The target is a bacterial Tram-like protein.

Target sequence: MDLSEFTKKRNFSCVLSGENLIFSYVGKSRFVLKDAVFLEHLCLDILEKYNIKNVNFSFVSHSALCSKAKAYLQMKGFSINASM

Starting nanobody, numbered sequentially along the chain: QVQLVESGGGLVQAGGSLRLSCAASGFTPRILAMGWYRQAPGKQRELVAAINKNGEPGYADFVKGRFTISRGNAKNTVYLQMNSLSVEDTAVYYCATTVIYLGSPRTETYWGQGTQVTVSS

The predicted pose of the binder on its target:
Amino acid sequence: MDLSEFTKKRNFSCVLSGENLIFSYVGKSRFVLKDAVFLEHLCLDILEKYNIKNVNFSFVSHSALCSKAKAYLQMKGFSINASM
Amino acid sequence: QVQLVESGGGLVQAGGSLRLSCAASGFTPRILAMGWYRQAPGKQRELVAAINKNGEPGYADFVKGRFTISRGNAKNTVYLQMNSLSVEDTAVYYCATTVIYLGSPRTETYWGQGTQVTVSS
């Protein structure tokens, strides 16, 4: 999925696989609460633009993931997988 | 409209335990997650714990293994088991849920009225 119409950030990617909307993050620094808030809004913008319904949200961080950011995304319905 | 009812708060001595419960009722759209926030006087409301629809929990750093969030499938219910309580845990605890309505791209977050937890030394 091309994210250029939603954000100029290059550390995020998104794939729709069946009923799963899967976000990935690859950054130099730890993924923090500010990044989680941004990801939530990015997700909502994508859902609205394409009128996507009945999907599951997943997030894969290839960088260290702050526990506060993890809990924030879990409260917003994301399944969280950290990969190193 | 989703309504949340918390219970289980009260007065407890430091080192003690409490179990909070929260039930969602009314018209219940697709629940994406449930969780607990807390607010002490003069402080901002802060996330304590969350659990998504798949049962995956998350906790704030200050929890440090003392609290356990769990979910009851049949009743749209979430629990917070709080152990090893200290005076710093004194706050109003709010249940929250994030939902998505069928046919809507927007999520909504609903809040309970709160339940007081008071930890005495």
């Amino acid at each position: 999925m091309d994210l250029s119409e939603f954000t100029k950030k290059r550390n995020f990617s998104c794939v729709l696989s069946g009923e799963n909307l899967i976000f990935s993050y690859v950054g130099k620094s730890r993924f923090v609460l500010k990044d989680a808030v941004f990801l939530e809004h990015l997700c909502l913008d994508i859902l609205e633009k394409y009128n996507i319904k009945n999907v599951n949200f997943s997030f894969v961080s290839h960088s260290a993931l702050c526990s506060k950011a993890k809990a924030y995304l879990q409260m917003k319905g994301f399944s969280i997988n950290a990969s190193m | 409209q989703v309504q949340l009812v918390e219970s289980g708060g009260g007065l407890v001595q430091a080192g003690g335990s409490l179990r909070l419960s929260c039930a969602a009722s009314g018209f219940t759209p697709r629940i994406l997650a449930m969780g607990w926030y807390r607010q002490a006087p003069g402080k901002q409301r802060e996330l304590v714990a969350a659990i998504n629809k798949n049962g995956e929990p998350g906790y704030a750093d200050f929890v440090k293994g003392r609290f356990t969030i769990s979910r009851g499938n049949a009743k749209n219910t979430v629990y917070l088991q709080m152990n090893s309580l200290s005076v710093e845990d004194t706050a109003v605890y709010y249940c929250a849920t994030t939902v998505i309505y069928l046919g809507s791209p927007r999520t909504e977050t609903y809040w309970g009225q709160g339940t007081q937890v008071t930890v005495s030394s």

All structures and binding effects here are computed rather than measured, so they may be mistaken.

## Variant 1: Gly35Arg

Gly35Arg, in the binder's CDR1, is predicted to diminish binding. It puts a long, charged side chain where there was none. Neither the starting design nor this variant can be placed reliably on the target, so contacts can't explain the difference. The starting design remains the template.

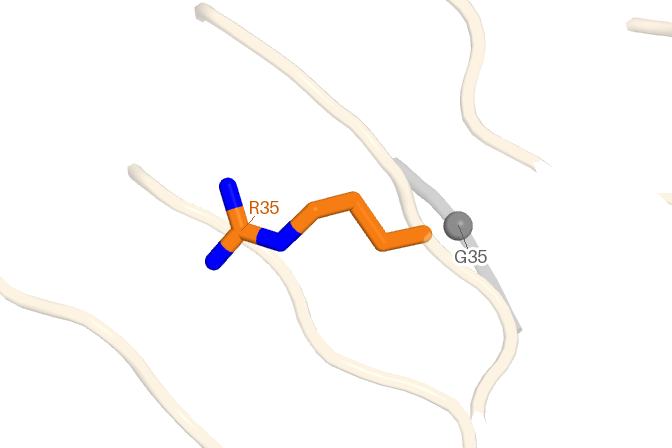
Gly35Arg, with the old binder overlaid on the new pose, the old residue gray and the new one orange; target residues, blue in these close-ups, are too distant to appear here. Each close-up shows one of several predicted models, with close polar atoms joined by dashes; only those that persist from model to model count as bonds in the text.

## Variant 2: Pro105Thr

With Pro105Thr in CDR3, the modelled interface improves. The binder now takes up a defined position, with Thr105 resting against target Leu47, Asn51 and Lys53. Threonine's methyl and hydroxyl suit such a partly greasy, partly polar patch, and removing proline may also free the loop's backbone. This becomes the template.

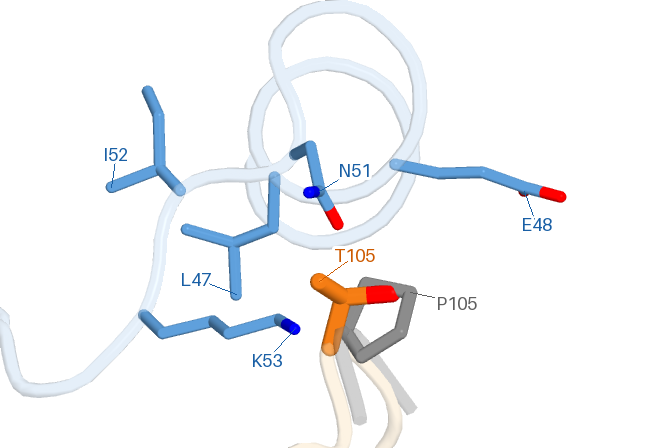
Pro105Thr beside target Leu47, Asn51 and Lys53.

## Variant 3: Asn52Thr and Gly58Ser

Changing CDR2 with Asn52Thr and Gly58Ser is predicted to diminish binding sharply. In the template, Asn52 hydrogen-bonds to the backbone of target Phe78, and the Gly58 backbone bonds to target Gln74. The variant has no dependable placement. Branched threonine may miss the asparagine's bond, or serine may crowd the backbone contact, but the effects can't be separated.

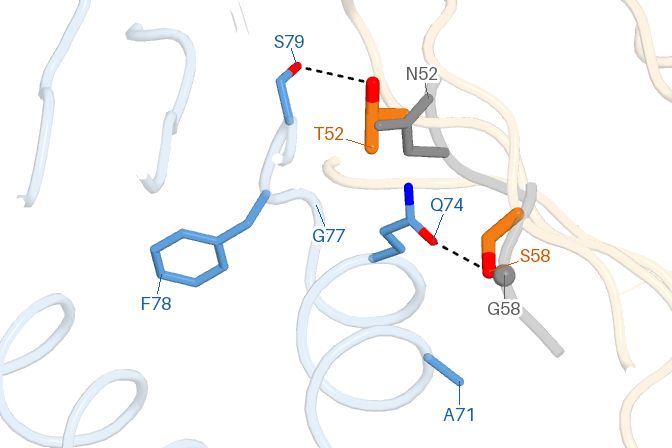
Asn52Thr and Gly58Ser, with target Gln74, Phe78 and Ser79.

## Variant 4: Gly35Ala and Glu56Asp

A binder carrying Gly35Ala in CDR1 and Glu56Asp in CDR2 is predicted to bind much more weakly. Template Gly35 only grazes target Met75, and Glu56 lightly touches target Gln74, Ser79 and Ile80. Adding a methyl and shortening an acid look mild, yet the docking becomes uncertain. Such faint contacts don't reveal which change is responsible.

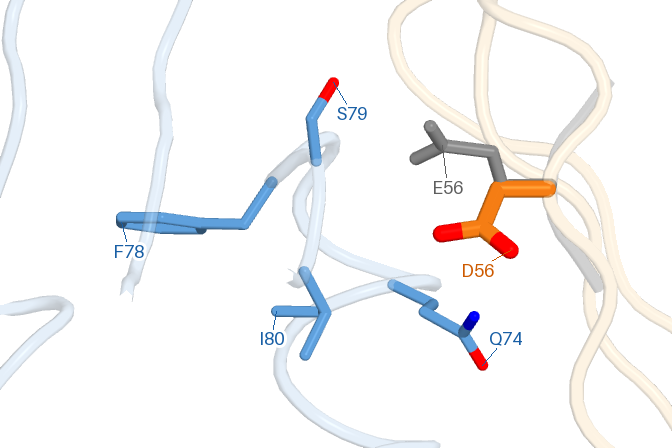
Glu56Asp near target Gln74, Ser79 and Ile80.

## Variant 5: Ala50Glu

The modelled interface deteriorates badly with Ala50Glu in CDR2. The template's alanine sits against target Gln74 and Met75, whereas the variant finds no convincing fit. Glutamate is probably too large for this spot, and burying its charge without a partner would be costly.

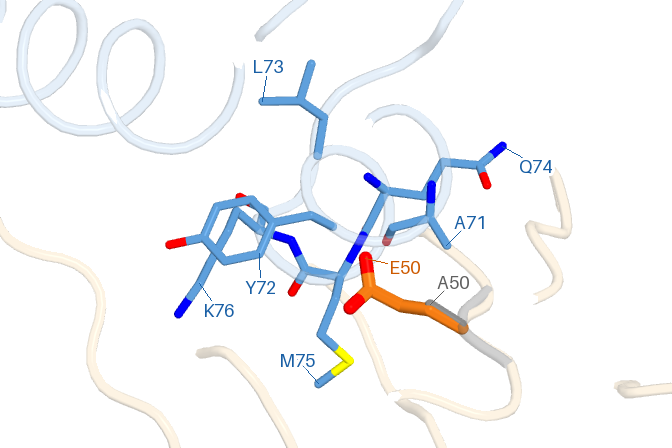
Ala50Glu overlaid on the earlier pose, among target Ala71, Gln74 and Met75.

## Variant 6: Ser104Ala and Thr109Asp

Together, Ser104Ala and Thr109Asp in CDR3 are predicted to boost binding. Where Thr109 hardly reached target Lys76, Asp109 forms a salt bridge with it. Binder position 104 stays peripheral, brushing target Ile52 as well as Lys53. The charge pair is the likelier explanation, though neither change is tested alone. Both enter the template.

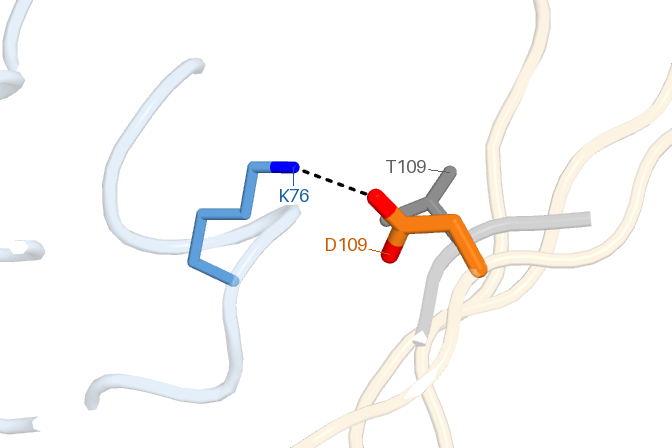
Thr109Asp and target Lys76.

## Variant 7: Lys53Asn and Pro57Thr

With Lys53Asn and Pro57Thr in CDR2, the nanobody is predicted to bind more tightly. Binder Lys53 hydrogen-bonded to target Asn56, while its replacement has no lasting contact. Thr57 keeps the backbone bond that proline made to target Gln74.

The gains lie elsewhere: binder Glu56 settles against target Ser79, and binder Thr107 against target Phe57. This suggests a better overall seating that outweighs the lost bond. Both changes are carried forward.

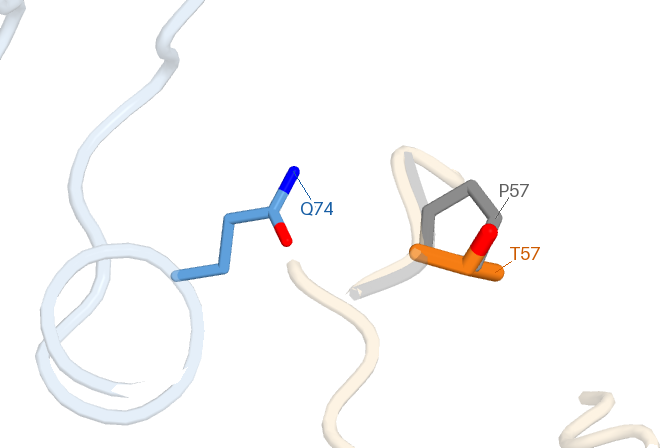
Pro57Thr next to target Gln74.

## Variant 8: Ala33Gly

Ala33Gly in CDR1 improves the modelled interface. Alanine pressed on target Met75, while glycine only skims it and Gln74. Nearby, binder Ala50 gains packing against target Ala71, and binder Asn52 against Gln74. The binder's framework Leu47 trades Met75 for target Tyr72, and its Thr107 leaves target Phe57.

Removing the methyl plausibly lets this target helix nestle closer to the surrounding residues. Gly33 joins the template.

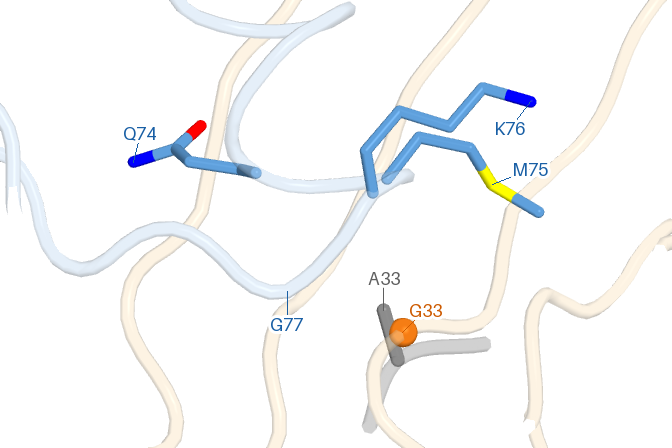
Ala33Gly facing target Gln74, Met75, Lys76 and Gly77.

## Variant 9: Glu56Ser and Gly103Ala

Pairing Glu56Ser in CDR2 with Gly103Ala in CDR3 is predicted to diminish binding greatly. Glu56 lay against target Ser79 and hydrogen-bonded to the Ile80 backbone, but the shorter serine merely brushes target Gln74. Ala103 loses glycine's backbone bond to target Lys53, and binder Thr105 slips from target Asn51 and Lys53 toward Glu48.

Binder Leu32 gains packing on target Lys76, and Gly33 a backbone bond to target Met75, apparently too little to compensate.

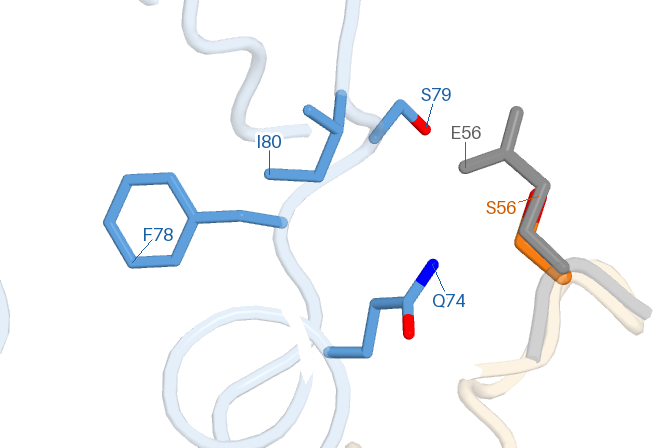
Glu56Ser with target Gln74, Ser79 and Ile80.

## Variant 10: Leu32Val and Gly58Ala

Under Leu32Val in CDR1 and Gly58Ala in CDR2, the modelled interface deteriorates severely. Template Leu32 loosely borders target Phe57 and the stretch from Gln74 to Gly77, while Gly58 bonds through its backbone to Gln74. The variant can't be positioned with confidence. That echoes variant 3 and hints that position 58 has little room for a side chain, although each case includes another change.

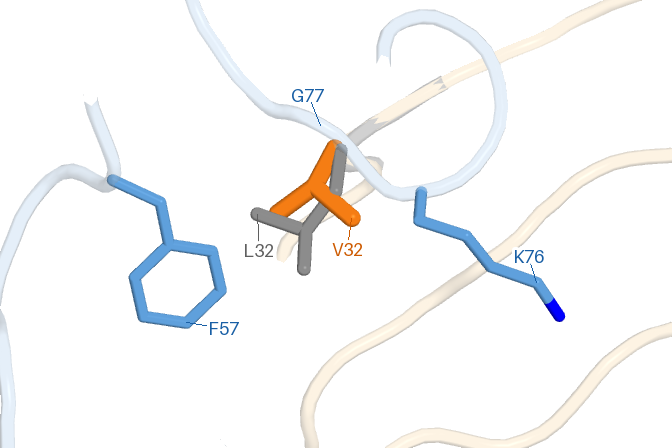
Leu32Val near target Phe57, Lys76 and Gly77.

## Variant 11: Gly33Ala and Leu102Pro

The variant combining Gly33Ala in CDR1 with Leu102Pro in CDR3 is predicted to bind more weakly. Ala33 again leans on target Met75, and binder Ala50 and Asn52 lose their packing against target Ala71 and Gln74, respectively. This undoes gains from variant 8, supporting the idea that the methyl gets in the way. Pro102 loses leucine's faint touch on target Asn54, with an unknown share in the result.

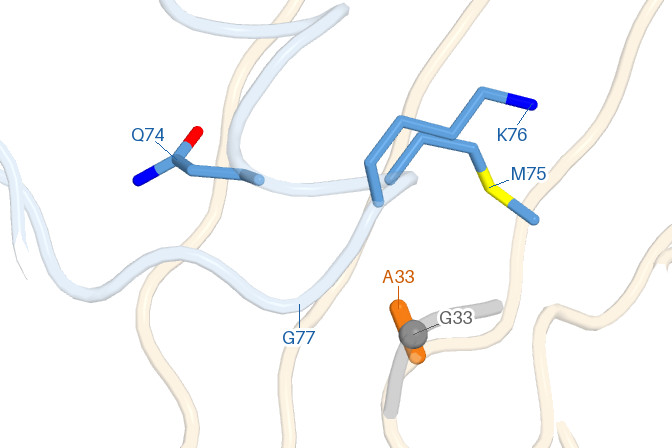
Gly33Ala alongside target Gln74 and Met75.

## Variant 12: Asn52Gln and Glu56Thr

Asn52Gln and Glu56Thr, both in CDR2, are predicted to diminish binding substantially. The original side chains hydrogen-bond to the target backbone at Phe78 and Ile80, and without them no trustworthy docking emerges. Backbone partners have little freedom to adjust, so lengthening one side chain and shortening the other may spoil the geometry even though both stay polar.

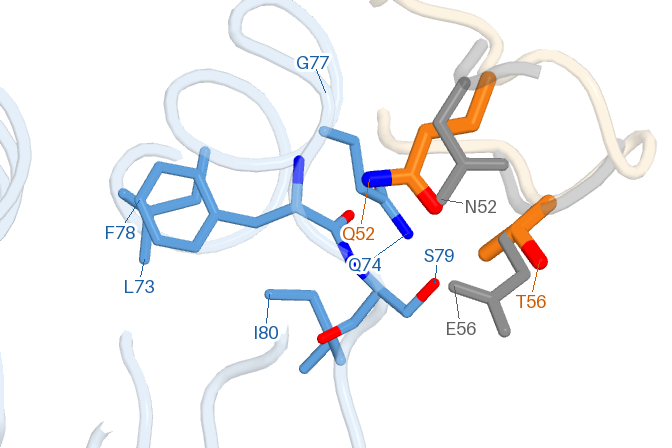
Asn52Gln and Glu56Thr overlaid on the earlier pose, with target Gln74, Phe78, Ser79 and Ile80.

## Variant 13: Glu108Thr

Predicted binding is essentially unchanged by Glu108Thr in CDR3. Neither side chain makes a persistent contact with the target, which probably explains why removing the charge matters so little. The template keeps Glu108.

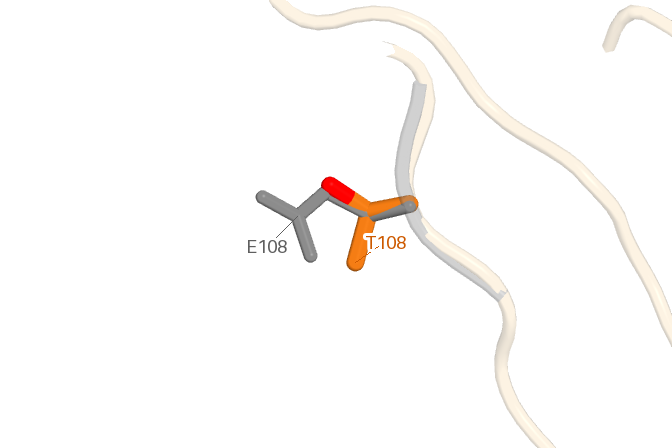
Glu108Thr, with no target residue near enough to show.

## Variant 14: Glu56Leu and Gly103Ile

The modelled interface deteriorates markedly with Glu56Leu in CDR2 and Gly103Ile in CDR3. Leucine still meets target Ser79, but its hydrocarbon side chain can't hydrogen-bond to Ile80. Ile103 loses the backbone bond to target Lys53, and binder Thr57 and Gly58 lose theirs to target Gln74.

As in variant 9, binder Leu32 and Gly33 gain contacts, suggesting a shift toward CDR1 at the expense of the other loops.

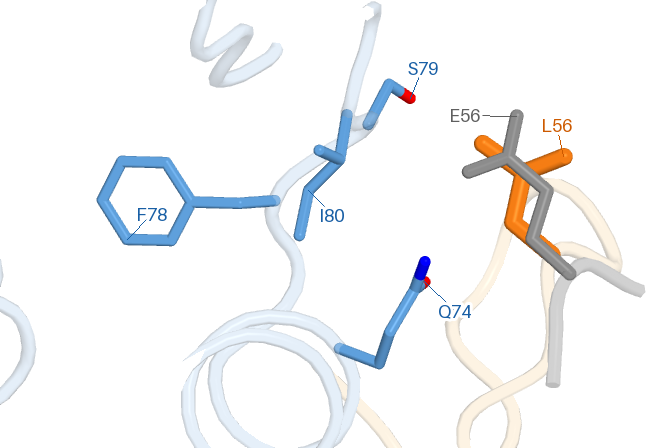
Glu56Leu beside target Gln74, Ser79 and Ile80.

## Variant 15: Gly35Lys and Thr105Lys

With Gly35Lys in CDR1 and Thr105Lys in CDR3, the design is predicted to bind far more weakly. Template Gly35 lies just by target Met75, and Thr105 fits against target Leu47, Asn51 and Lys53. The variant's placement is unresolved. One lysine might crowd Met75 and the other repel Lys53, but neither can be singled out.

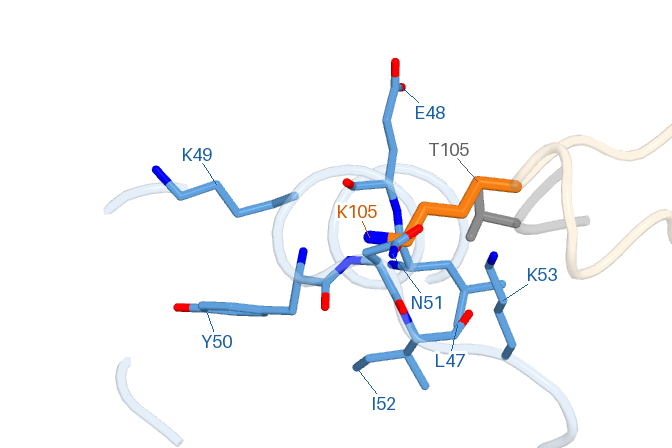
Thr105Lys overlaid on the earlier pose, near target Leu47, Asn51 and Lys53.

## Variant 16: Thr105Tyr

Thr105Tyr in CDR3 is predicted to diminish binding. Tyrosine keeps threonine's packing on target Leu47 and Asn51, adds Glu48 and hydrogen-bonds to Asn51. Binder Leu32, Gly33 and Thr98 also gain contacts around target Met75 and Lys76.

However, target Lys53 loses both its packing with position 105 and its bond to the binder's Gly103 backbone. The bulky ring may displace the loop, costing more than the new contacts return.

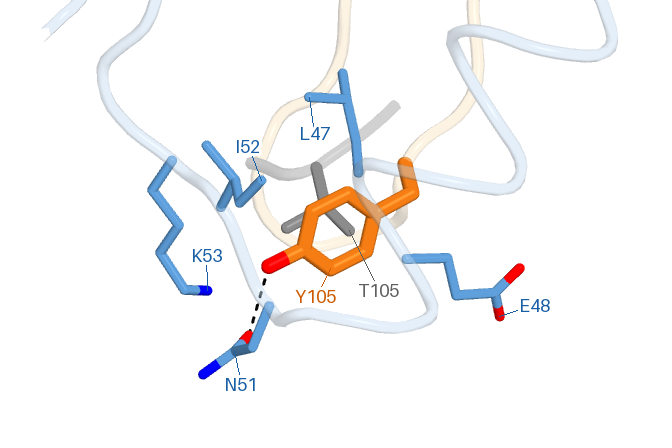
Thr105Tyr with target Leu47, Glu48, Asn51 and Lys53.

## The resulting design and what the target favors

The best design is variant 8, carrying Ala33Gly, Lys53Asn, Pro57Thr, Ser104Ala, Pro105Thr and Thr109Asp. It is predicted to bind much more tightly than the start, with moderate confidence in the modelled interface.

Final sequence: QVQLVESGGGLVQAGGSLRLSCAASGFTPRILGMGWYRQAPGKQRELVAAINNNGETGYADFVKGRFTISRGNAKNTVYLQMNSLSVEDTAVYYCATTVIYLGATRTEDYWGQGTQVTVSS

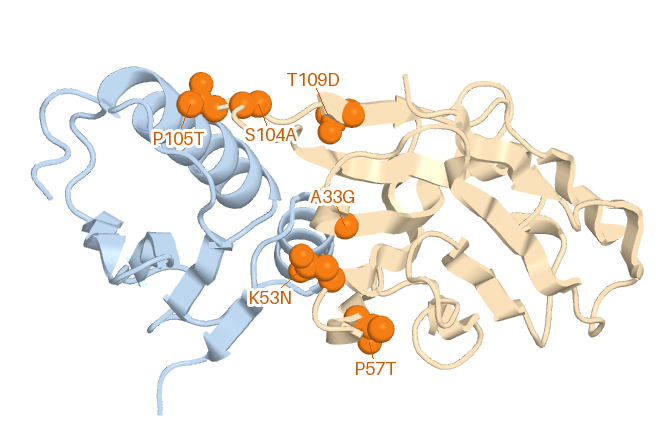
The final complex, with the target pale blue, the binder pale orange and side chains that differ from the start as orange spheres.

The predictions favor a close fit against the target helix bearing Ala71, Tyr72, Gln74 and Met75. On the binder, that means small residues at Gly33 and Ala50, hydrophobic packing from Leu47, and backbone bonds from Thr57 and Gly58 to target Gln74. Glycine looks safest at 35 and 58 too, though that evidence comes mostly from paired changes. The target backbone at Phe78 and Ile80 appears to want polar side chains with the reach of binder Asn52 and Glu56.

In CDR3, the predictions favor compact Thr105 against target Leu47, Asn51 and Lys53, and probably an acid at 109 opposite target Lys76. The backbone bond from binder Gly103 to target Lys53 also seems worth preserving, since every variant that loses it fares worse.

They argue against a large charged residue at binder position 50, extra bulk at 33, 35 or 105, and altered reach or polarity at 52 and 56. New contacts don't appear to pay when they pull CDR2 or CDR3 away from these anchors.